The starting design is a 76-residue helical minibinder that lies against a bacterial serine acetyltransferase, mainly through its second helix.

Target sequence: MTFKEILLESRQNYTKKSKIVVLIFRFSTYYTSSNIFKKLIGAVFICLNTIINEFFFSVEIPHTTKIGKGLKIWHPHGIVINKGCIIGNNFEIRHNCTCGANKLAIPNKFLIGDNVSMGVNSCILGDDIRIGDNVLVGAGVILMSSVLSNHYVIGNKPIIKVLKDRS

Starting binder sequence: HHESYYDYYYESRFRRLLEALQYLYAVLEEIAASGFGSAALEAILEITKVMIPFVRPLAEEEDERMRERRERRRQQ

A model of the two together, with the target as the first chain:
């Protein structure tokens, strides 16, 4: 992404914290540039991506993670995106979400399409996951399978019972 | 029993910080070897050199705790 595109993406986020977090992540991706001064900018922002985003905000998005333009982070805390994720444009993610994480040390790739939105406390987990375009993952959903384009994912209704020993 | 993403995130923080500092050090060293320099780049290089030996033991301790947790999970 160009410098101007990174600034535009950052400004489209809704809070100062989100703007900072997205900006830091995007400049950290410059480390792969063949231009040594862009690579230096990247290296500085990898340090910031670790110190500010990971240590201070608890947002873990490695600089090698492939995310398309238009990233929006609604609340920048409690977020983990595995470096093996490949995510399309206009990805929206809320707080306390995990994407692509697998406890096994096996190289994984998740393919997530365009215009995917993750609700609060949702997870997409597994070794070989394909999420289509225009998918909404509902709040609190633990998604462990692929989802076709133009779908939304919701969890089961809670079970509500009378409190037995106090009634 | 806590959510695993907080445990995972905490376990890797110092390792990633060490790697980040090593990336920065490598690029700054390459620039210096090419003969280009400035007071700002030299200051960043010196700060980076000082930080690495402080962070390395923390990252190594973190790595050891991760290995022990993986061993316990395998036994379950």
């Amino acid at each position: 992404m160009t410098f101007k595109e990174i600034l535009l993406e950052s400004r489209q986020n809704y809070t100062k914290k989100s703007k900072i977090v997205v900006l830091i992540f995007r400049f950290s991706t410059y480390y792969t540039s063949s231009n040594i001064f862009k690579k230096l900018i990247g290296a500085v922002f990898i340090c910031l991506n670790t110190i500010i985003n990971e240590f201070f905000f608890s947002v873990e998005i490695p600089h090698t993670t492939k995310i398309g333009k238009g990233l929006k982070i609604w609340h920048p805390h409690g977020i983990v995106i595995n470096k093996g994720c490949i995510i399309g444009n206009n990805f929206e993610i809320r707080h306390n979400c995990t994407c692509g994480a697998n406890k096994l040390a096996i190289p994984n790739k998740f393919l997530i399409g365009d215009n995917v939105s993750m609700g609060v406390n949702s997870c997409i987990l597994g070794d070989d996951i394909r999420i289509g375009d225009n998918v909404l993952v509902g709040a609190g959903v633990i998604l462990m399978s692929s989802v076709l384009s133009n779908h939304y994912v919701i969890g089961n209704k809670p079970i509500i019972k009378v409190l037995k020993d106090r009634s | 029993h806590h959510e695993s993403y907080y445990d995972y995130y905490y376990e890797s923080r110092f390792r990633r910080l060490l790697e980040a500092l090593q990336y920065l050090y490598a690029v700054l060293e390459e620039i210096a070897a090419s003969g280009f320099g400035s007071a700002a780049l030299e200051a960043i290089l010196e700060i980076t050199k000082v930080m690495i030996p402080f962070v390395r033991p923390l990252a190594e301790e973190e790595d050891e705790r991760m290995r022990e947790r993986r061993e316990r999970r395998r036994q379950q």

Along that helix, binder Leu17, Ala20, Leu24, Val27, Leu28 and Ile31 cover a largely hydrophobic strip of the target that includes Ile36, Leu40, Cys47, Ile51 and Phe55. Near one end, binder Arg16 forms salt bridges with target Glu54 and Glu60. All structures and outcomes here come from computational prediction and assessment of the interface, not from measurement. Each mutant is compared with its parent, the best design so far.

## Mutant 1: F14W and E46R

F14W with E46R gives a better predicted binder, which becomes the parent. Binder Trp14 rests against target Phe55, as phenylalanine did, and binder Arg13 gains contact with target Glu54. Position 46, in the third helix, makes no lasting contact. The larger ring may improve packing, but the two effects are not separated.

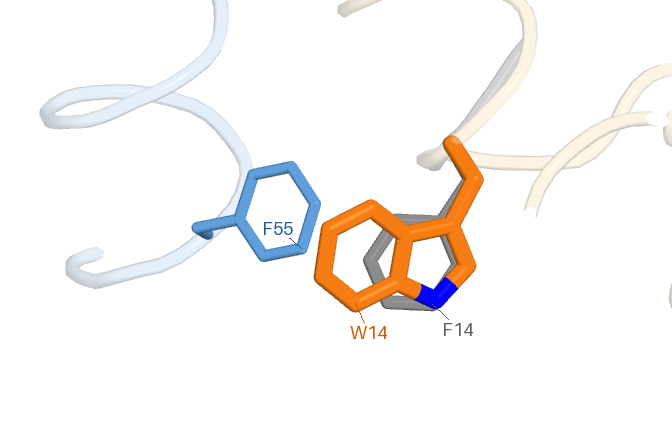
F14W beside target Phe55, with the old side chain in gray, the new one in orange and the target in blue. These views use one predicted model apiece and draw its polar contacts as dashes; only those that persist from model to model count as bonds in the text.

## Mutant 2: Y9E and L17N

Y9E with L17N brings a large predicted loss, with no reliable placement on the target. In the parent, Tyr9 contacts target Val80, and Leu17 meets target Thr50, Ile51 and Phe55. More polar side chains probably suit these mostly nonpolar surfaces poorly.

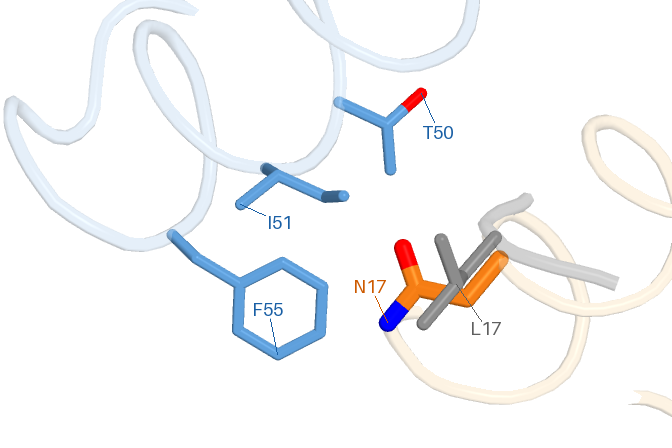
L17N overlaid on the parent's pose, with target Thr50, Ile51 and Phe55.

## Mutant 3: S4D and Y8P

S4D with Y8P leaves predicted binding essentially unchanged, and the parent stays. Binder position 4 loses its faint contact with target Asn102 and Lys103, while position 8 only grazes the target around Val80 before and after. Both appear peripheral here.

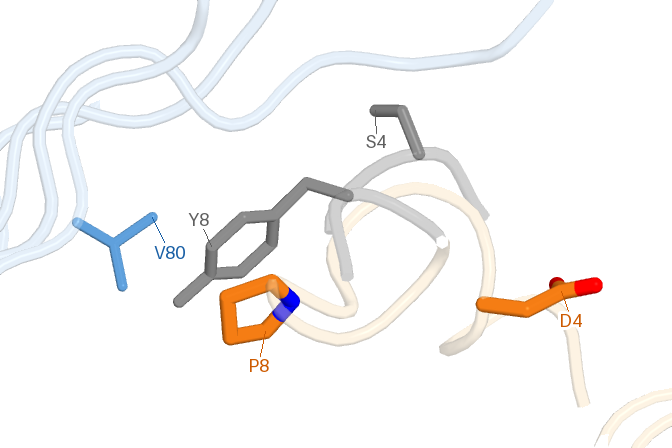
Y8P and S4D with target Val80, the parent overlaid on the mutant's pose.

## Mutant 4: S4D and Y23Q

The mutant combining S4D and Y23Q is expected to be a stronger binder and is carried forward. Binder Asp4 now makes a backbone hydrogen bond with target Asn102. Gln23 keeps the tyrosine's contact with target Tyr31 but not those with Ile46 and His63, and binder Val27 loses touch with Tyr31. The new bond may offset the lost packing, although Asp4 does not form it in mutant 3.

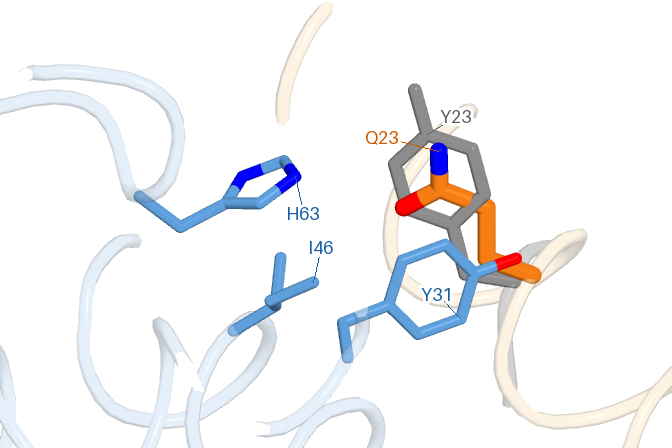
Y23Q with target Tyr31, Ile46 and His63.

## Mutant 5: I31L and M51L

I31L and M51L make no appreciable difference to predicted binding and are not kept. Binder Leu31 covers target Ile36 and Leu40 just as the similarly sized isoleucine does, and binder position 51 has no consistent partner on the target.

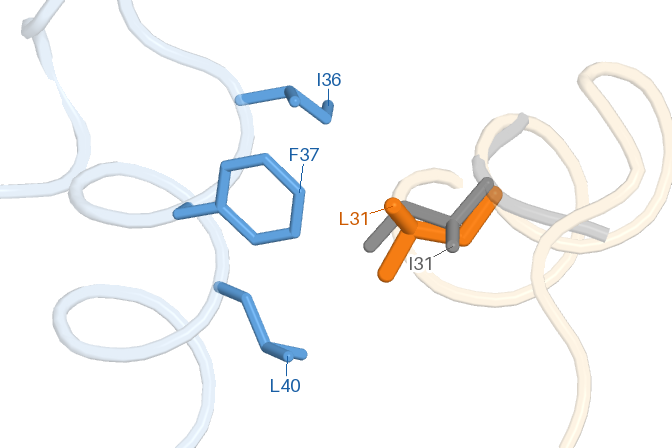
I31L among target Ile36, Phe37 and Leu40.

## Mutant 6: W14I and E30Q

W14I with E30Q yields a poorer predicted binder. Binder Ile14 only brushes target Phe55, whereas Gln30 preserves the contact with target Ile36. Lost aromatic packing is a plausible cause, though removing the charge at position 30 may also matter.

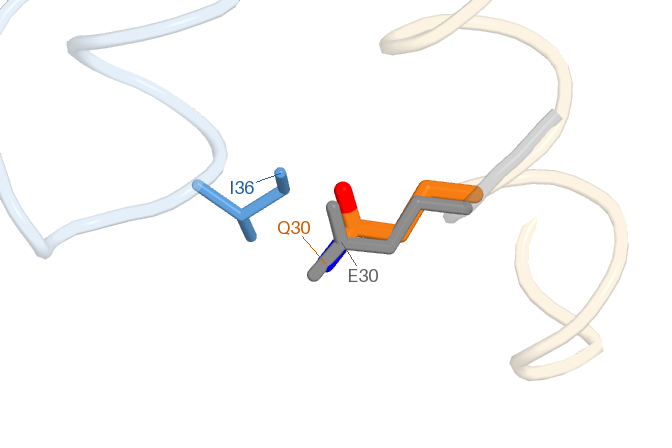
E30Q beside target Ile36.

## Mutant 7: R13Y and R16K

R13Y and R16K produce a predicted gain, and both are retained. Binder Tyr13 keeps the contacts with target Glu54 and Phe55, and also packs against Thr50 and hydrogen-bonds to its backbone. Lys16 maintains both salt bridges, while binder Trp14 and Leu17 no longer pack against Phe55. Tyrosine may suit this site because it offers both a flat packing face and a hydroxyl.

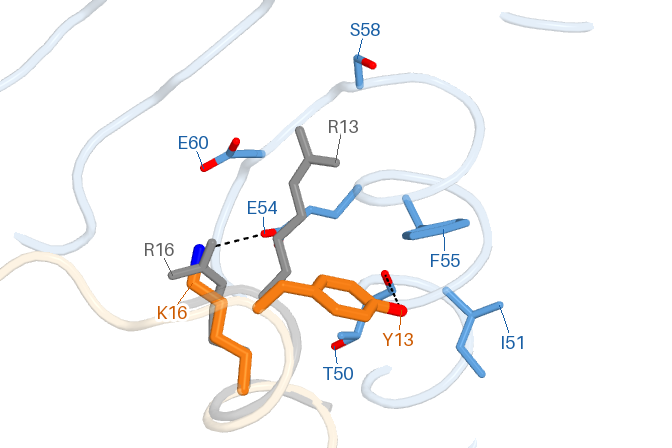
R13Y and R16K with target Thr50, Glu54, Phe55 and Glu60.

## Mutant 8: Y13R and A43R

With Y13R and A43R, the design is expected to be a weaker binder. Arg13 retains target Phe55 but loses Glu54 and both interactions with Thr50. Binder Trp14 regains Phe55, and Leu24 loses target Val44. Binder position 43 stays out of the interface, so the loss probably stems from position 13.

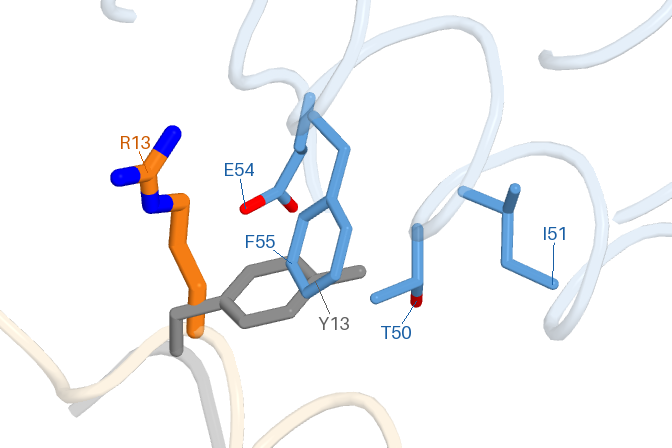
Y13R with target Thr50, Ile51, Glu54 and Phe55.

## Mutant 9: L21W and E30M

L21W with E30M makes a far poorer predicted binder, whose position on the target is uncertain. The parent's Leu21 just reaches target Cys47, and its Glu30 lies against target Ile36. Tryptophan may be too bulky, or the glutamate may be needed.

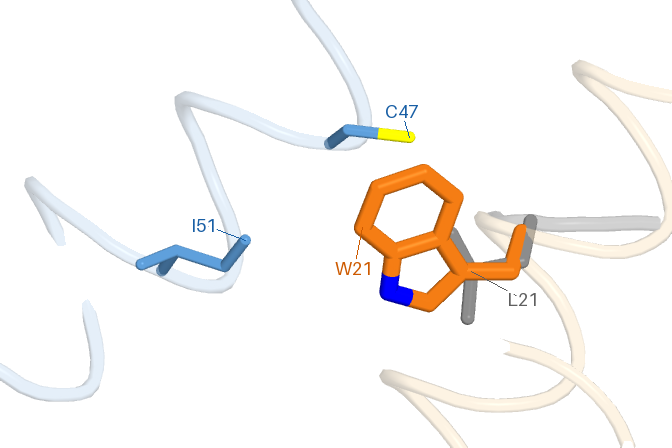
L21W overlaid on the parent's pose, with target Cys47 and Ile51.

## Mutant 10: Y9T and K16H

Y9T and K16H cause a large predicted loss and leave no dependable model of the complex. In the parent, Tyr9 now contacts target Leu104, and Lys16 pairs with target Glu54 and Glu60. Histidine, shorter and mostly neutral, is unlikely to sustain those salt bridges, and threonine offers less packing surface.

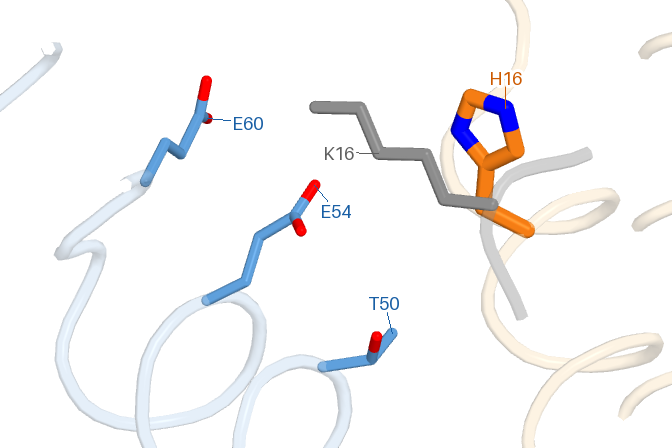
K16H with target Thr50, Glu54 and Glu60.

## Mutant 11: Y13F and E30A

Y13F with E30A is expected to give a much weaker binder, and no convincing arrangement emerges. Phenylalanine lacks the hydroxyl that presumably bonds to the backbone of target Thr50, while alanine has less reach toward target Ile36. Either could be responsible.

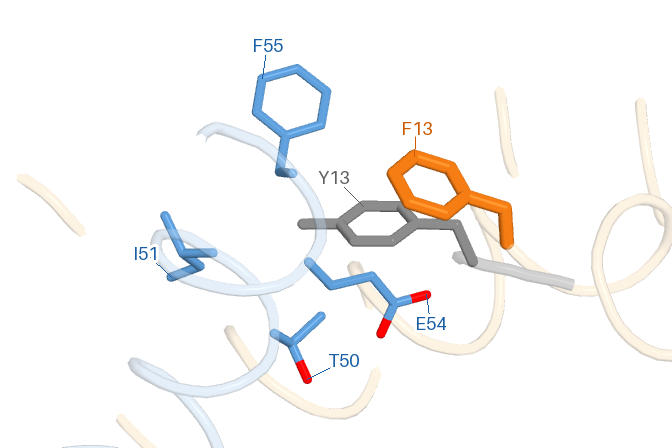
Y13F with target Thr50, Ile51, Glu54 and Phe55.

## Mutant 12: Y5T and V27K

For Y5T with V27K, the predicted loss is large and the binder cannot be placed reliably. The parent's Tyr5 only skims target Asn102, but its Val27 sits against target Lys39 and Leu40. Lysine there would put a positive charge beside another and against a hydrophobic side chain, a likely mismatch.

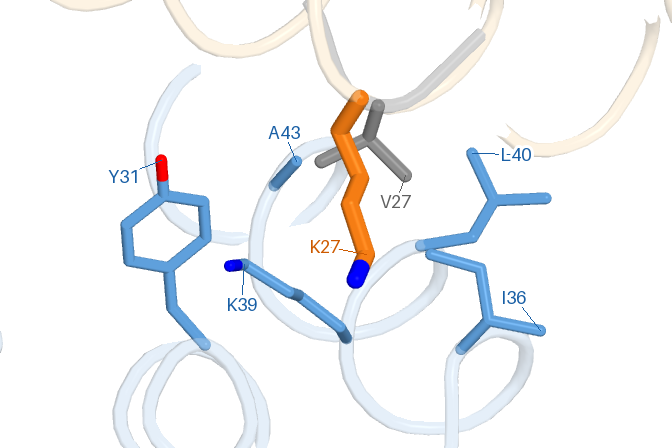
V27K overlaid on the parent's pose, with target Tyr31, Ile36, Lys39, Leu40 and Ala43.

## Mutant 13: Q23E and I31V

Q23E with I31V is a much poorer predicted binder, without a trustworthy pose. Binder Glu23 would bring a charge against target Tyr31, and the smaller Val31 may cover target Ile36 and Leu40 less fully.

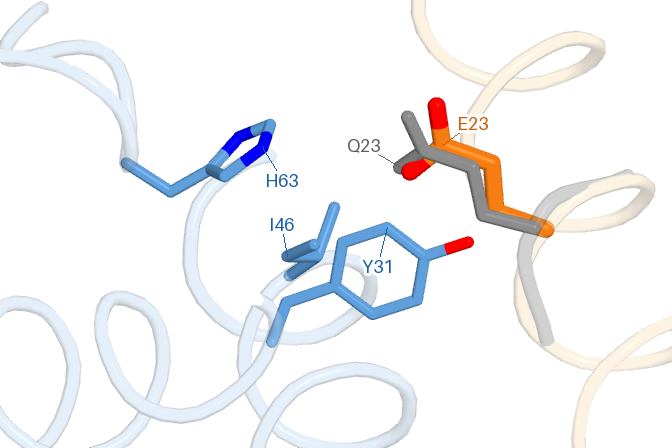
Q23E with target Tyr31, Ile46 and His63.

## Mutant 14: K16R and L21F

K16R with L21F gives a better predicted binder and the new parent. Where leucine scarcely reached target Cys47, binder Phe21 packs against both Cys47 and Ile51. The restored Arg16 keeps only the salt bridge to target Glu54. Added hydrophobic contact plausibly drives the gain, although neither substitution is tested alone.

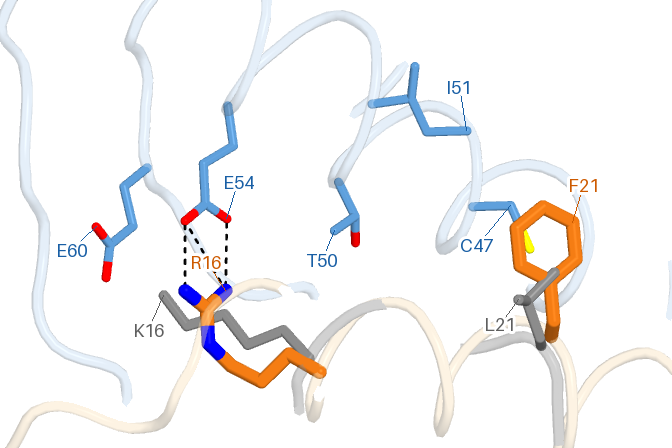
K16R and L21F with target Cys47, Thr50, Ile51, Glu54 and Glu60.

## Mutant 15: Q23E and E30R

Q23E and E30R lead to a large predicted loss, with the binding mode unresolved. This second loss involving binder Glu23 suggests that a negative charge fits poorly by target Tyr31. However, the charge reversal at binder position 30, next to target Ile36, could also contribute.

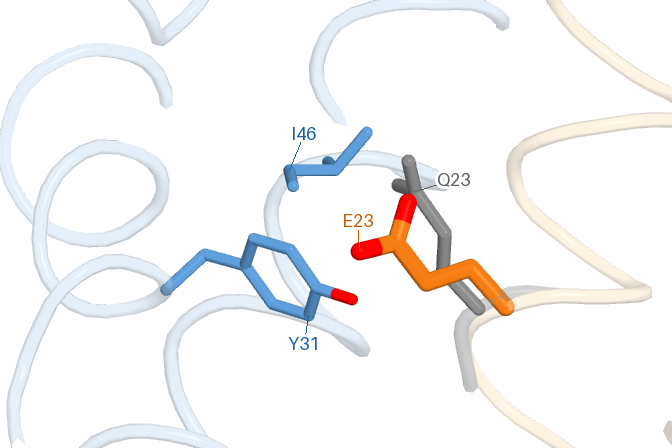
Q23E overlaid on the parent's pose, with target Tyr31 and Ile46.

## Mutant 16: Y13R and E68A

Y13R with E68A is expected to be a weaker binder. Arg13 still meets target Glu54 and Phe55, but loses the packing and hydrogen bond at Thr50. Binder Tyr9 and Phe21 also lose target Leu104 and Ile51, respectively. Position 68 has no stable contact, which again points to the value of Tyr13.

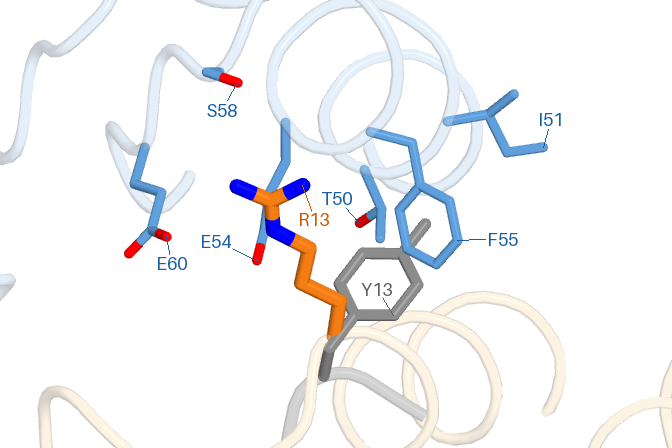
Y13R with target Thr50, Glu54, Phe55 and Glu60.

## Mutant 17: Y13F and E30P

Y13F with E30P produces a far poorer predicted binder that has no well-defined placement. Binder position 13 again loses its hydroxyl near target Thr50, and proline may distort the second helix near target Ile36. Both Phe13 mutants also alter Glu30, so the hydroxyl's own contribution remains uncertain.

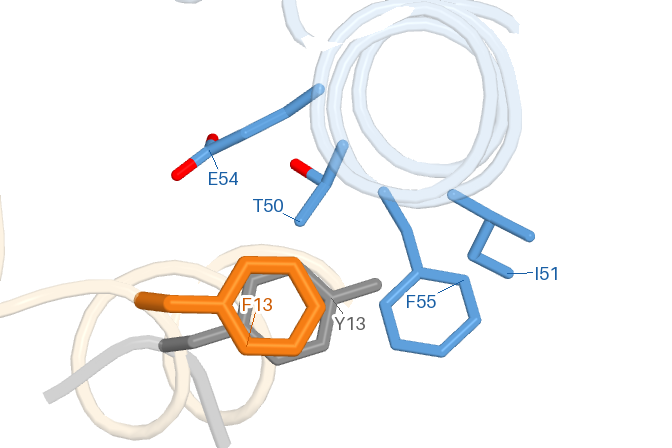
Y13F among target Thr50, Ile51, Glu54 and Phe55.

## The final design

Mutant 14 is the best overall, a far better predicted binder than the starting design, with a confidently modelled interface. It carries S4D, R13Y, F14W, L21F, Y23Q and E46R.

Final binder sequence: HHEDYYDYYYESYWRRLLEAFQQLYAVLEEIAASGFGSAALEAILRITKVMIPFVRPLAEEEDERMRERRERRRQQ

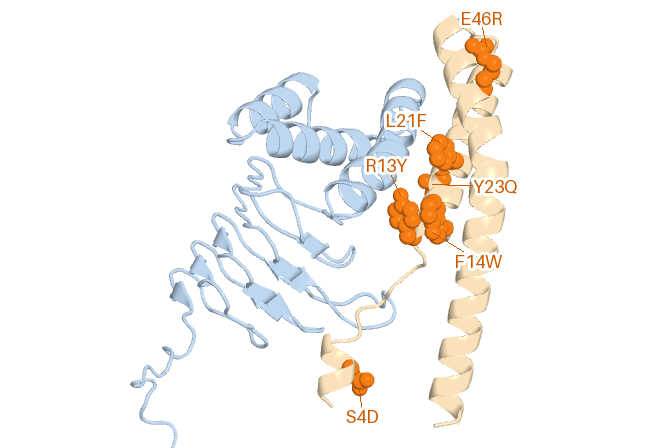
The whole final complex, with the target in pale blue, the binder in pale orange and side chains that differ from the start as orange spheres.

## What the target wants from a binder

The predictions favor a helix with a continuous nonpolar face. Binder Leu17, Ala20, Phe21 and Leu24 cover the target from Ala43 to Ile51, while Val27, Leu28 and isoleucine or leucine at 31 gather around target Leu40. They also favor tyrosine at 13, packing against target Phe55 and bonding to the Thr50 backbone, and arginine or lysine at 16, facing target Glu54. Neutral glutamine at 23 suits target Tyr31. At the edges, binder Tyr5 and Tyr9 meet target loops, and binder Phe36 meets target Phe37. Trp14 and Arg46 are inherited but are not among the binder's final contacts.

The warnings are less certain, because every substitution has a partner. The predictions argue against polar or charged residues at binder positions 17 and 27, glutamate at 23, histidine at 16, tryptophan at 21, and replacing Tyr9 or Tyr13. Glu30 is also best retained: every mutant that changes it is a poorer predicted binder, although its contact with target Ile36 does not explain why.